Target, large ribosomal subunit protein mL53 from Chytridiomycetes (possibly one domain of it): MLKYLDKIVVNFAPLSPKSRSARAFMQQLITDGNRVSNPKCNVVINMSDAVPKPFVEAFYTNKATLKLDTETLTAAEIAKDVNRLSKRLQLEEDIAQSG

Starting binder, an antibody Fv: VH: QVQLVQSGAEVKKPGSSVKVSCKASGYKGTKFLIHWVRQAPGQGLEWIGYIVRKLGLLEYNQKFKDKATITADESTNTAYMELSSLRSEDTAVYYCARILVTSDYWGQGTLVTVSS VL: DIQMTQSPSTLSASVGDRVTITCSASSSVLLLHWYQQKPGKAPKLLIYTTYNLESGVPARFSGSGSGTEFTLTISSLQPDDFATYYCHQNFYPPWTFGQGTKVEVK

Predicted starting complex, target first:
């Protein structure tokens, strides 16, 4: 997940029902497997009762940014969207290496 | 330098089919990536789908899944798109392209004209 | 499906004019590109990933925006710039194009 990320930010109110998926997604991010894949990726977790809507923000090595309002997304859907550009960048790296 | 050369223009009757080819030259890799895009006369661009033969990837725009069949012949570095059950609405220029995040290469286009 | 809506559909301009074309996506997109197409030719990539100029593209072209709203600007229109311009997203399948903006001689 983290190979092509410079930074990922997860923002949520910790006790809000609206934050269920953001909280679950955060738990996936902090696994040893994800941390090892890119130790240089800056993972920022902001837990605050003042957060009105939970979100995830990803900053990619190609300077693109993705912001996901997570209230209506499952943790699996959040991970799928974050991985979508990473998979595209992996494919293009593989194509370039085949030349 | 990658070059994509498409087969020539086709005039077809309604109800028939057509197969457009797209041959890549100057391609040095084993991972062949081709997108298909159409443009009806005086209209914009529509993505049809893509194939990466080596990786087993084949995706269609749902709009075209019953109209178009995309294949590739790895031995000749040629992609194909077959259009079935042709109607006048299928009249368009059909492009093949290798589209990457930071660059692309397009074929010259193939005009398919469907007329009775 | 993500709909890409360009404004204006047609723009009449003179050489030297500043030209601005906007593209609006129905939901947030990460990969937004701009293409130029002249009659009888395949589309040509101008700008990839919002603001990065493709090799050989003149510096008078620039892109900006984020999320759902994006802009292509030509700072001083040249005779070679009369063409149709498309925005394109290839982040969420199906990949979609804007309907096009024709820039024509006034």
């Amino acid at each position: 997940m983290l190979k092509y990320l410079d930074k990922i930010v997860v923002n949520f109110a910790p006790l809000s029902p609206k934050s269920r998926s953001a909280r679950a997604f955060m738990q996936q991010l902090i696994t040893d497997g994800n941390r090892v894949s890119n130790p240089k990726c800056n993972v920022v977790i902001n837990m605050s009762d003042a957060v009105p809507k939970p979100f995830v923000e990803a900053f990619y090595t190609n300077k693109a940014t993705l912001k996901l309002d997570t209230e209506t997304l499952t943790a699996a859907e959040i991970a799928k969207d974050v991985n979508r550009l990473s998979k595209r960048l992996q494919l293009e790296e593989d194509i370039a290496q085949s030349g | 330098q990658v070059q994509l050369v498409q087969s020539g223009a086709e005039v077809k009757k309604p109800g028939s089919s057509v197969k457009v080819s797209c041959k890549a030259s100057g391609y040095k890799g084993t991972k062949f990536l081709i997108h298909w895009v159409r443009q009806a006369p005086g209209q914009g661009l529509e993505w049809i789908g893509y194939i990466v033969r080596k990786l087993g990837l084949l995706e269609y725009n749902q709009k075209f899944k019953d109209k178009a069949t995309i294949t590739a012949d790895e031995s000749t570095n040629t992609a194909y798109m077959e259009l079935s059950s042709l109607r006048s609405e299928d009249t368009a220029v059909y492009y093949c392209a290798r589209i990457l995040v930071t660059s692309d290469y397009w074929g010259q286009g193939t005009l398919v004209t469907v007329s009775s | 499906d993500i709909q890409m809506t360009q404004s204006p559909s047609t723009l009449s301009a003179s050489v030297g004019d500043r030209v601005t074309i906007t593209c609006s996506a129905s939901s947030s997109v990460l990969l937004l590109h701009w293409y130029q197409q002249k009659p009888g030719k395949a589309p040509k990539l101008l700008i990839y990933t919002t603001y990065n100029l493709e090799s050989g593209v003149p510096a008078r072209f620039s892109g900006s925006g984020s999320g759902t709203e994006f802009t292509l600007t030509i700072s001083s229109l040249q005779p070679d710039d009369f063409a149709t311009y498309y925005c394109h997203q290839n982040f969420y399948p199906p990949w979609t194009f804007g309907q096009g903006t024709k820039v024509e001689v006034k």

The site lay toward the target's C-terminal end. It took in a helical stretch from Asp81 to Ala96, the tail from Gln97 to Gly99, and Asn62 with the strand that follows it to Leu68. Binder residues carry the prefix H: for the heavy chain or L: for the light chain, and residues without a prefix belong to the target. Numbering is sequential along each chain and follows no antibody scheme.

All structures and effects on binding described here came from computer prediction, not laboratory measurement. Each design was built on the best one so far, the current lead, and compared with it.

## Design 1

With L:F91Y, the complex was predicted to form more readily. The starting binder had no reliable placement on the target, whereas this one settled with L:Tyr91, in CDR-L3, against Arg84. An aromatic ring can lie along an arginine side chain, but phenylalanine has a ring too, so the contact did not explain why the added hydroxyl helped. This design became the current lead.

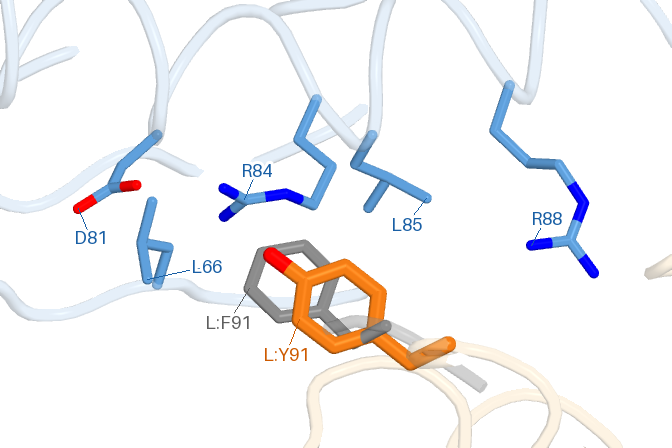
L:F91Y near Asp81, Arg84, Leu85 and Arg88, with the old side chain in gray, the new one in orange and target residues in blue. Throughout, dashed lines are the polar contacts of just the one model drawn; only those that persist from model to model count as bonds in the text.

## Design 2

With the current lead as the baseline, L:L31F/L:N90Y/L:W95Y lowered predicted affinity. In the lead, L:Leu31 had rested against Leu85 and Arg88, L:Asn90 had made a backbone hydrogen bond to Arg88, and L:Trp95 had packed against that same arginine. The variant could not be placed with confidence. Two larger side chains may have crowded the space around Arg88, although no single substitution could be blamed.

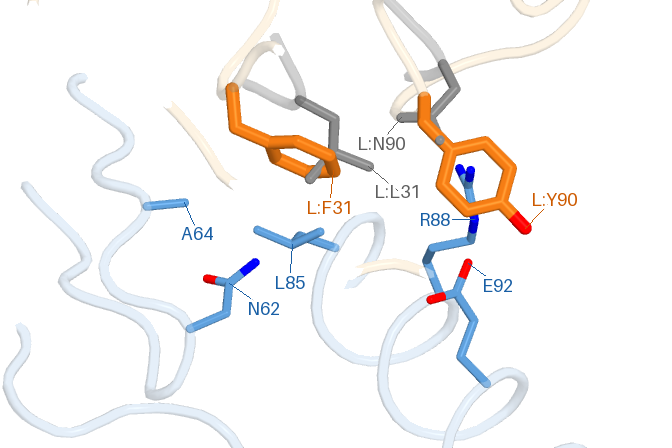
L:L31F/L:N90Y laid onto the earlier design's pose, near Ala64, Leu85, Arg88 and Glu92.

## Design 3

When H:Y27A/H:R98G/L:N90Y was applied, modelled binding weakened sharply. H:Tyr27 had only grazed Ile95, H:Arg98 had grazed Ile95 and Ala96, and L:Asn90 had been hydrogen-bonded to Arg88. Again no dependable pose emerged. Residues at the base of antibody loops often support their shape, so removing two large side chains could have mattered beyond those faint contacts. L:N90Y, shared with design 2, was also a suspect.

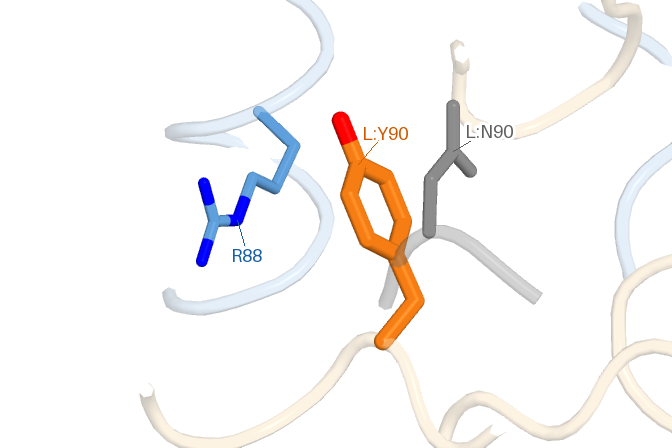
L:N90Y beside Arg88.

## Design 4

Scoring H:V101L suggested better binding to the target. H:Val101, in CDR-H3, had packed against Glu92 and made a backbone hydrogen bond to it. Leucine kept both and also reached Arg88. Charged side chains have nonpolar stems, and leucine's extra carbon probably let it cover two of them, one helical turn apart.

Elsewhere, H:Lys31 gained a hydrogen bond to the Gln97 backbone, while H:Leu57 left Leu91 and L:Asn90 lost its bond to Arg88. The substitution was carried forward.

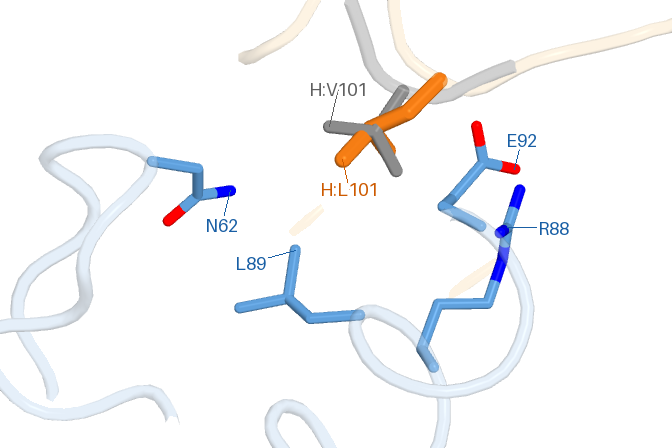
H:V101L near Asn62, Arg88, Leu89 and Glu92.

## Design 5

Once the binder underwent H:K31Y, the complex was expected to form less readily. H:Lys31, in CDR-H1, had hydrogen-bonded to the backbones of Asp94 and Gln97, shared a backbone-to-backbone bond with Ile95, and packed against Ile95 and Gly99. Tyrosine lay against Asp94, Ile95 and Ser98 but kept none of those bonds.

The end of a helix exposes carbonyl groups that suit a flexible, positively charged donor, and a ring was probably a poor replacement. New contacts at H:Leu100 and L:Asn90 came with losses at H:Thr30, H:Val52 and H:Leu55.

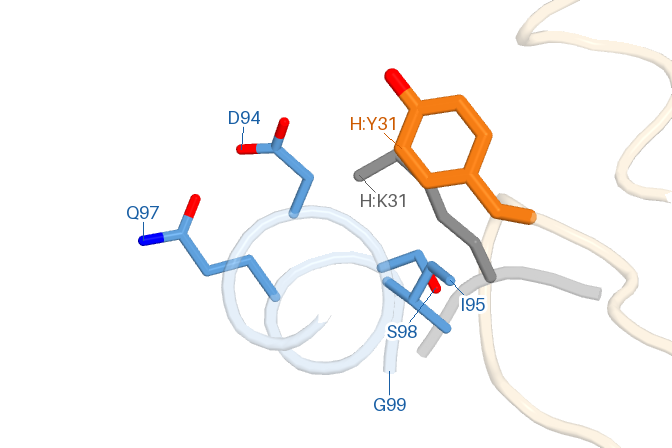
H:K31Y near Asp94, Ile95, Gln97, Ser98 and Gly99.

## Design 6

Measured against the current lead in the model, H:Y50H/L:L31A/L:Y91V lowered affinity. Histidine gave up the faint contact of H:Tyr50 with Leu91, and alanine lost the packing of L:Leu31 against Leu85 and Arg88. L:Val91 still touched Arg84 but, unlike the tyrosine, missed Leu85.

The binder shifted, gaining contacts with Asn62, Asp81 and Arg84 while H:Leu101 came off Glu92 and H:Lys31 lost its backbone bond with Ile95. The three smaller side chains together seemed to leave the helix less well covered.

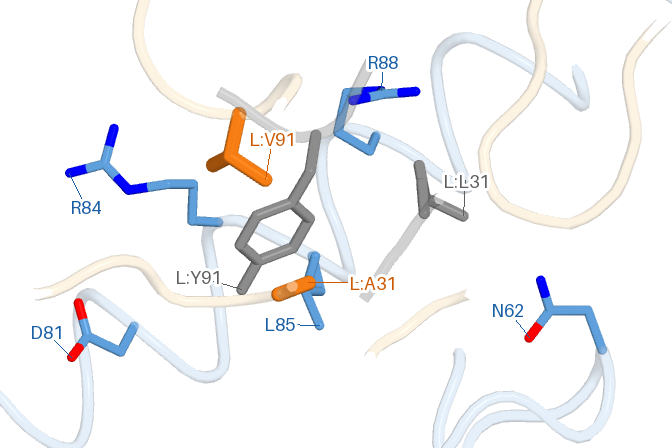
L:Y91V/L:L31A near Asp81, Arg84, Leu85 and Arg88.

## Design 7

With H:K31L applied, the predicted interaction weakened. Leucine packed against Asp94, Ile95 and Ser98 and made a backbone hydrogen bond to Ser98, but the lysine's bonds to Asp94, Ile95 and Gln97 were gone. As with tyrosine, H:Thr30, H:Val52 and H:Leu55 lost contacts, and gains elsewhere did not compensate. Two different replacements had now lost the same bonds, suggesting that this position needed lysine's hydrogen bonding more than extra nonpolar surface.

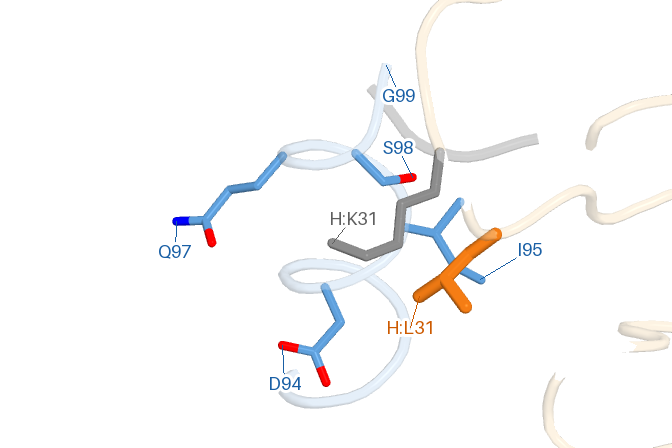
H:K31L near Asp94, Ile95, Gln97, Ser98 and Gly99.

## Design 8

The prediction for H:Y50R/H:K54M/H:R98W pointed to much poorer binding. The original residues had lightly touched Leu91, Gly99 and Ile95, respectively. H:Met54 and H:Trp98 made no lasting contact, and H:Arg50 brought a positive charge close to Arg88. Despite a few new contacts elsewhere, H:Lys31 lost its bonds to Ile95 and Gln97. Charge repulsion was a plausible cause, but it could not be separated from the other two changes.

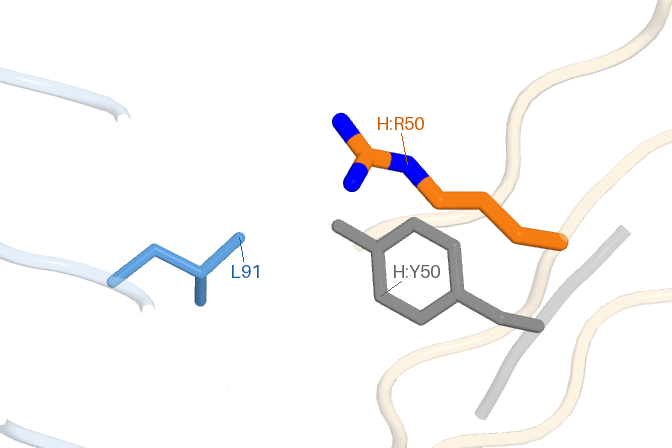
H:Y50R near the target's Leu91.

## Design 9

If the binder carried H:L100E, its complex was predicted to form far less readily. H:Leu100 had packed against Glu92, and with glutamate there the binder had no credible pose. Because this substitution came alone, the loss could be assigned to it. The likely reason was that it removed nonpolar packing and set one negative charge beside another.

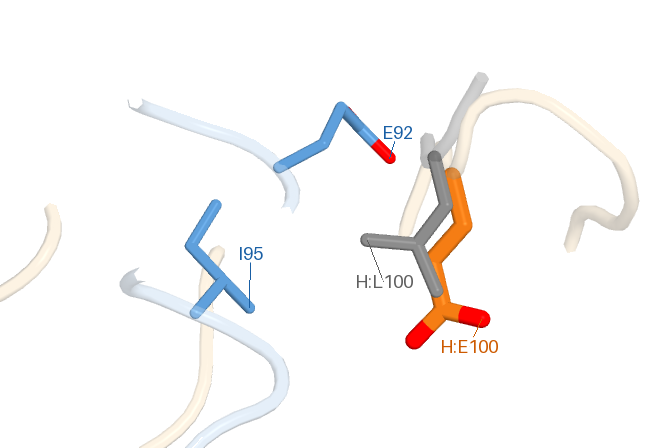
H:L100E laid onto the earlier design's pose, near Glu92 and Ile95.

## Design 10

Relative to the current lead, H:T30G/L:N52L/L:Y92F raised computed affinity. H:Thr30 had packed against Ala96, whereas glycine brushed the whole stretch from Ile95 to Ser98. L:Asn52 had made no stable contact, but leucine reached Lys63. L:Phe92 lay against Arg84 just as the tyrosine had.

Nearby, L:Thr49 met Ala64 and L:Tyr51 hydrogen-bonded to the Lys63 backbone. H:Leu57 returned to Leu91, while L:Tyr91 left Leu85. A broader hold on the strand through CDR-L2 may have helped, though the credit belonged to the set. All three substitutions were kept.

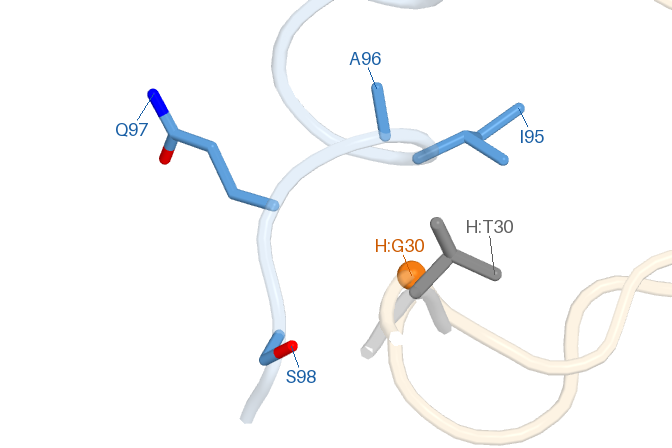
H:T30G near Ile95, Ala96, Gln97 and Ser98.

## Design 11

When H:Y50W/H:R98L/L:L52M was introduced, expected binding weakened greatly. H:Tyr50 and H:Arg98 had been at the fringes of Leu91 and Ile95, and L:Leu52 had packed against Lys63. No trustworthy pose remained, and such modest contacts hardly explained so large a loss. This was the third severe setback involving H:Arg98, which hinted at a structural role, although it was never changed alone.

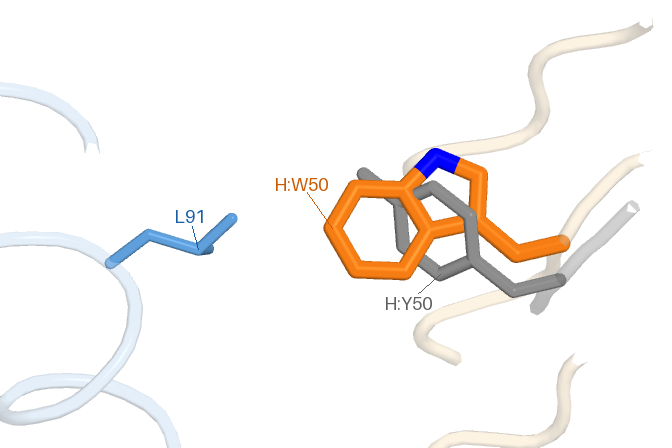
H:Y50W near the target's Leu91.

## Design 12

Modelling L:N90D suggested poorer binding. In the current lead, L:Asn90 had regained its backbone hydrogen bond to Arg88, and aspartate replaced this with a salt bridge. H:Leu100 gained packing against Glu92, while H:Leu57 lost Leu91.

The contacts did not clearly explain the result. A charged group must shed water to pair with its partner, and in these surroundings the salt bridge may not have repaid that cost.

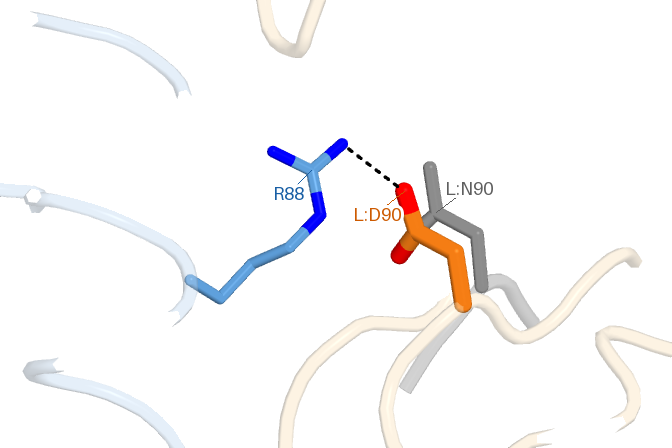
L:N90D beside Arg88.

## Design 13

After H:L33M/H:L55K/H:L100V, the complex was expected to form much less readily. H:Leu33 had packed against Ile95, H:Leu55 had skimmed Leu91, Asp94 and Ile95, and H:Leu100 had skimmed Glu92 and Ile95. The variant's position on the target was unresolved. All three leucines had bordered Ile95, so making one more flexible, one charged and one shorter probably disrupted a shared nonpolar cradle.

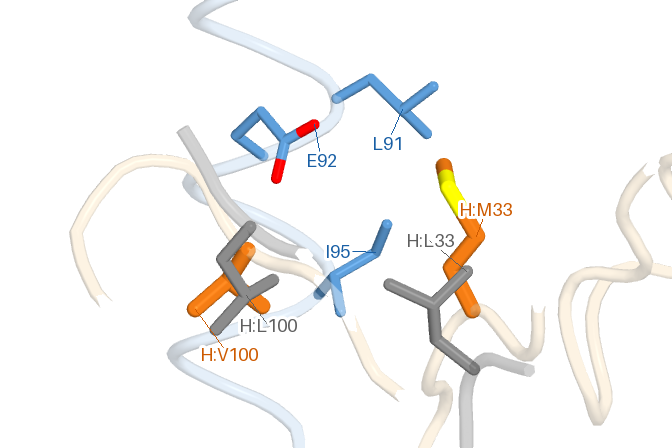
H:L33M/H:L100V near Leu91, Glu92 and Ile95 of the target.

## Design 14

Against the current lead, L:L32V/L:N90D/L:Y91L raised predicted affinity. L:Val32, like the leucine before it, made no persistent target contact. L:Asp90 again exchanged the backbone bond to Arg88 for a salt bridge. L:Leu91 kept the tyrosine's packing against Arg84 and added a backbone hydrogen bond to it.

H:Leu100 closed onto Glu92 and Ile95, and L:Leu30 reached Asp81, while H:Leu57, L:Leu30 and L:Leu31 each lost a contact. Since L:N90D alone had fared worse on the same lead, the gain needed at least one of its companions, perhaps to seat CDR-L3 differently. This design became the current lead.

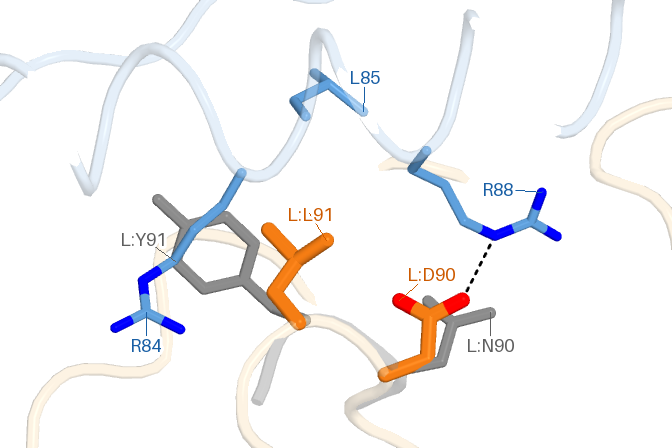
L:Y91L/L:N90D near Arg84, Leu85 and Arg88, with the old binder laid onto the new pose.

## Design 15

With L:Y51N/L:E54K/L:W95P in place, modelled binding strengthened. L:Tyr51 had hydrogen-bonded to Thr65 and to the backbones of Lys63 and Thr65, whereas asparagine made no regular contact. Positions L:54 and L:95 had no steady contact before or after. The interface therefore offered no explanation, since its only evident change was a loss of hydrogen bonds. Loop shape or overall charge may have contributed, and all three substitutions were carried forward.

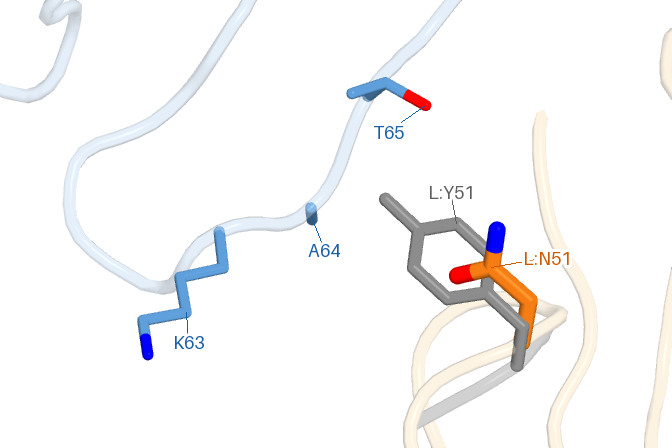
L:Y51N near Lys63, Ala64 and Thr65.

## Design 16

Scoring L:L30Q/L:L31D/L:F92K suggested poorer binding. L:Leu30 had packed against Leu66, Asp81 and Arg84, while glutamine touched Leu66 and Leu85. L:Leu31 had covered Leu66 and Leu85, but aspartate only grazed Ala64 and Leu85. L:Lys92 retained the phenylalanine's contact with Arg84 while placing a like charge beside it.

L:Leu91 also lost its bond to Arg84, and H:Leu100 and L:Leu52 each lost a contact. Polar groups over a nonpolar patch, together with repulsion, probably accounted for the decline.

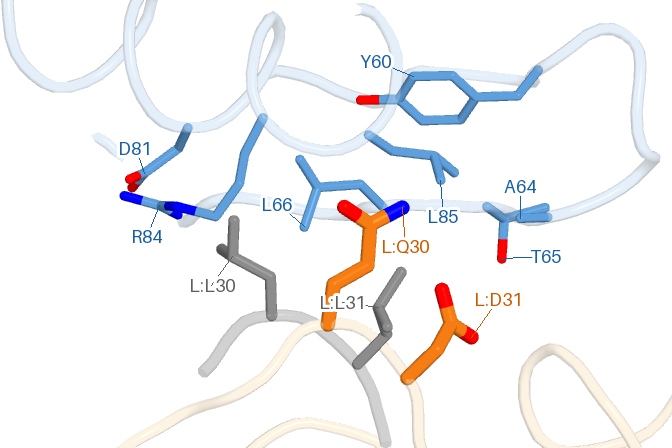
L:L30Q/L:L31D near Ala64, Leu66, Asp81, Arg84 and Leu85.

## What the predictions favored

Design 15 was the best overall, with a confidently modelled interface and far better predicted binding than the start. It carried H:T30G/H:V101L and L:L32V/L:Y51N/L:N52L/L:E54K/L:N90D/L:F91L/L:Y92F/L:W95P.

Final sequence: VH: QVQLVQSGAEVKKPGSSVKVSCKASGYKGGKFLIHWVRQAPGQGLEWIGYIVRKLGLLEYNQKFKDKATITADESTNTAYMELSSLRSEDTAVYYCARILLTSDYWGQGTLVTVSS VL: DIQMTQSPSTLSASVGDRVTITCSASSSVLLVHWYQQKPGKAPKLLIYTTNLLKSGVPARFSGSGSGTEFTLTISSLQPDDFATYYCHQDLFPPPTFGQGTKVEVK

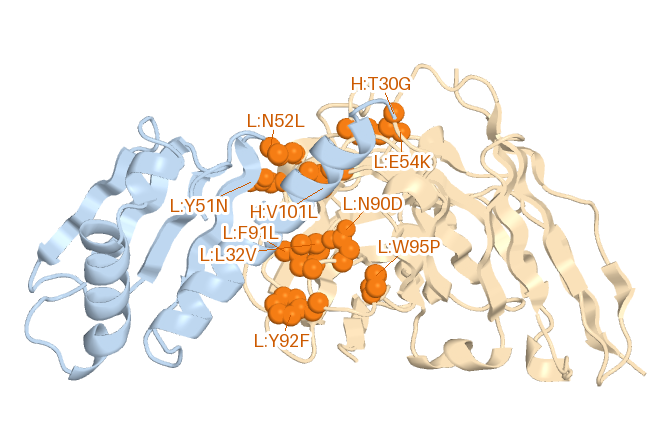
The whole final complex, with the target in pale blue, the binder in pale orange and side chains that differ from the start as orange spheres.

At the end of the target's helix, the predictions favored lysine at H:31, bonding to the backbone from Asp94 to Gln97. Nonpolar H:Leu33, H:Val52 and H:Leu100 surrounded Ile95, with H:Leu55 against Asp94 and H:Lys54 against Gly99. Leucine at H:101 spanned Arg88 and Glu92. Single substitutions gave the clearest support for H:Lys31, H:Leu100 and H:Leu101.

On the light chain, the favored arrangement placed leucines at L:30 and L:31 over Leu66 and the nearby helix, with L:Thr49 and L:Leu52 against the strand. Uncharged L:Leu91 and L:Phe92 packed against Arg84. L:Asp90 paired with Arg88, but was favored only alongside changes to its neighbors.

The predictions argued against trading H:Lys31 for a nonpolar or aromatic residue, and against an acid at H:100 beside Glu92. Less certainly, because the changes came in groups, they disfavored positive charges near Arg84 or Arg88, tyrosine at L:90, replacing L:Leu31, and disturbing H:Tyr50 or H:Arg98.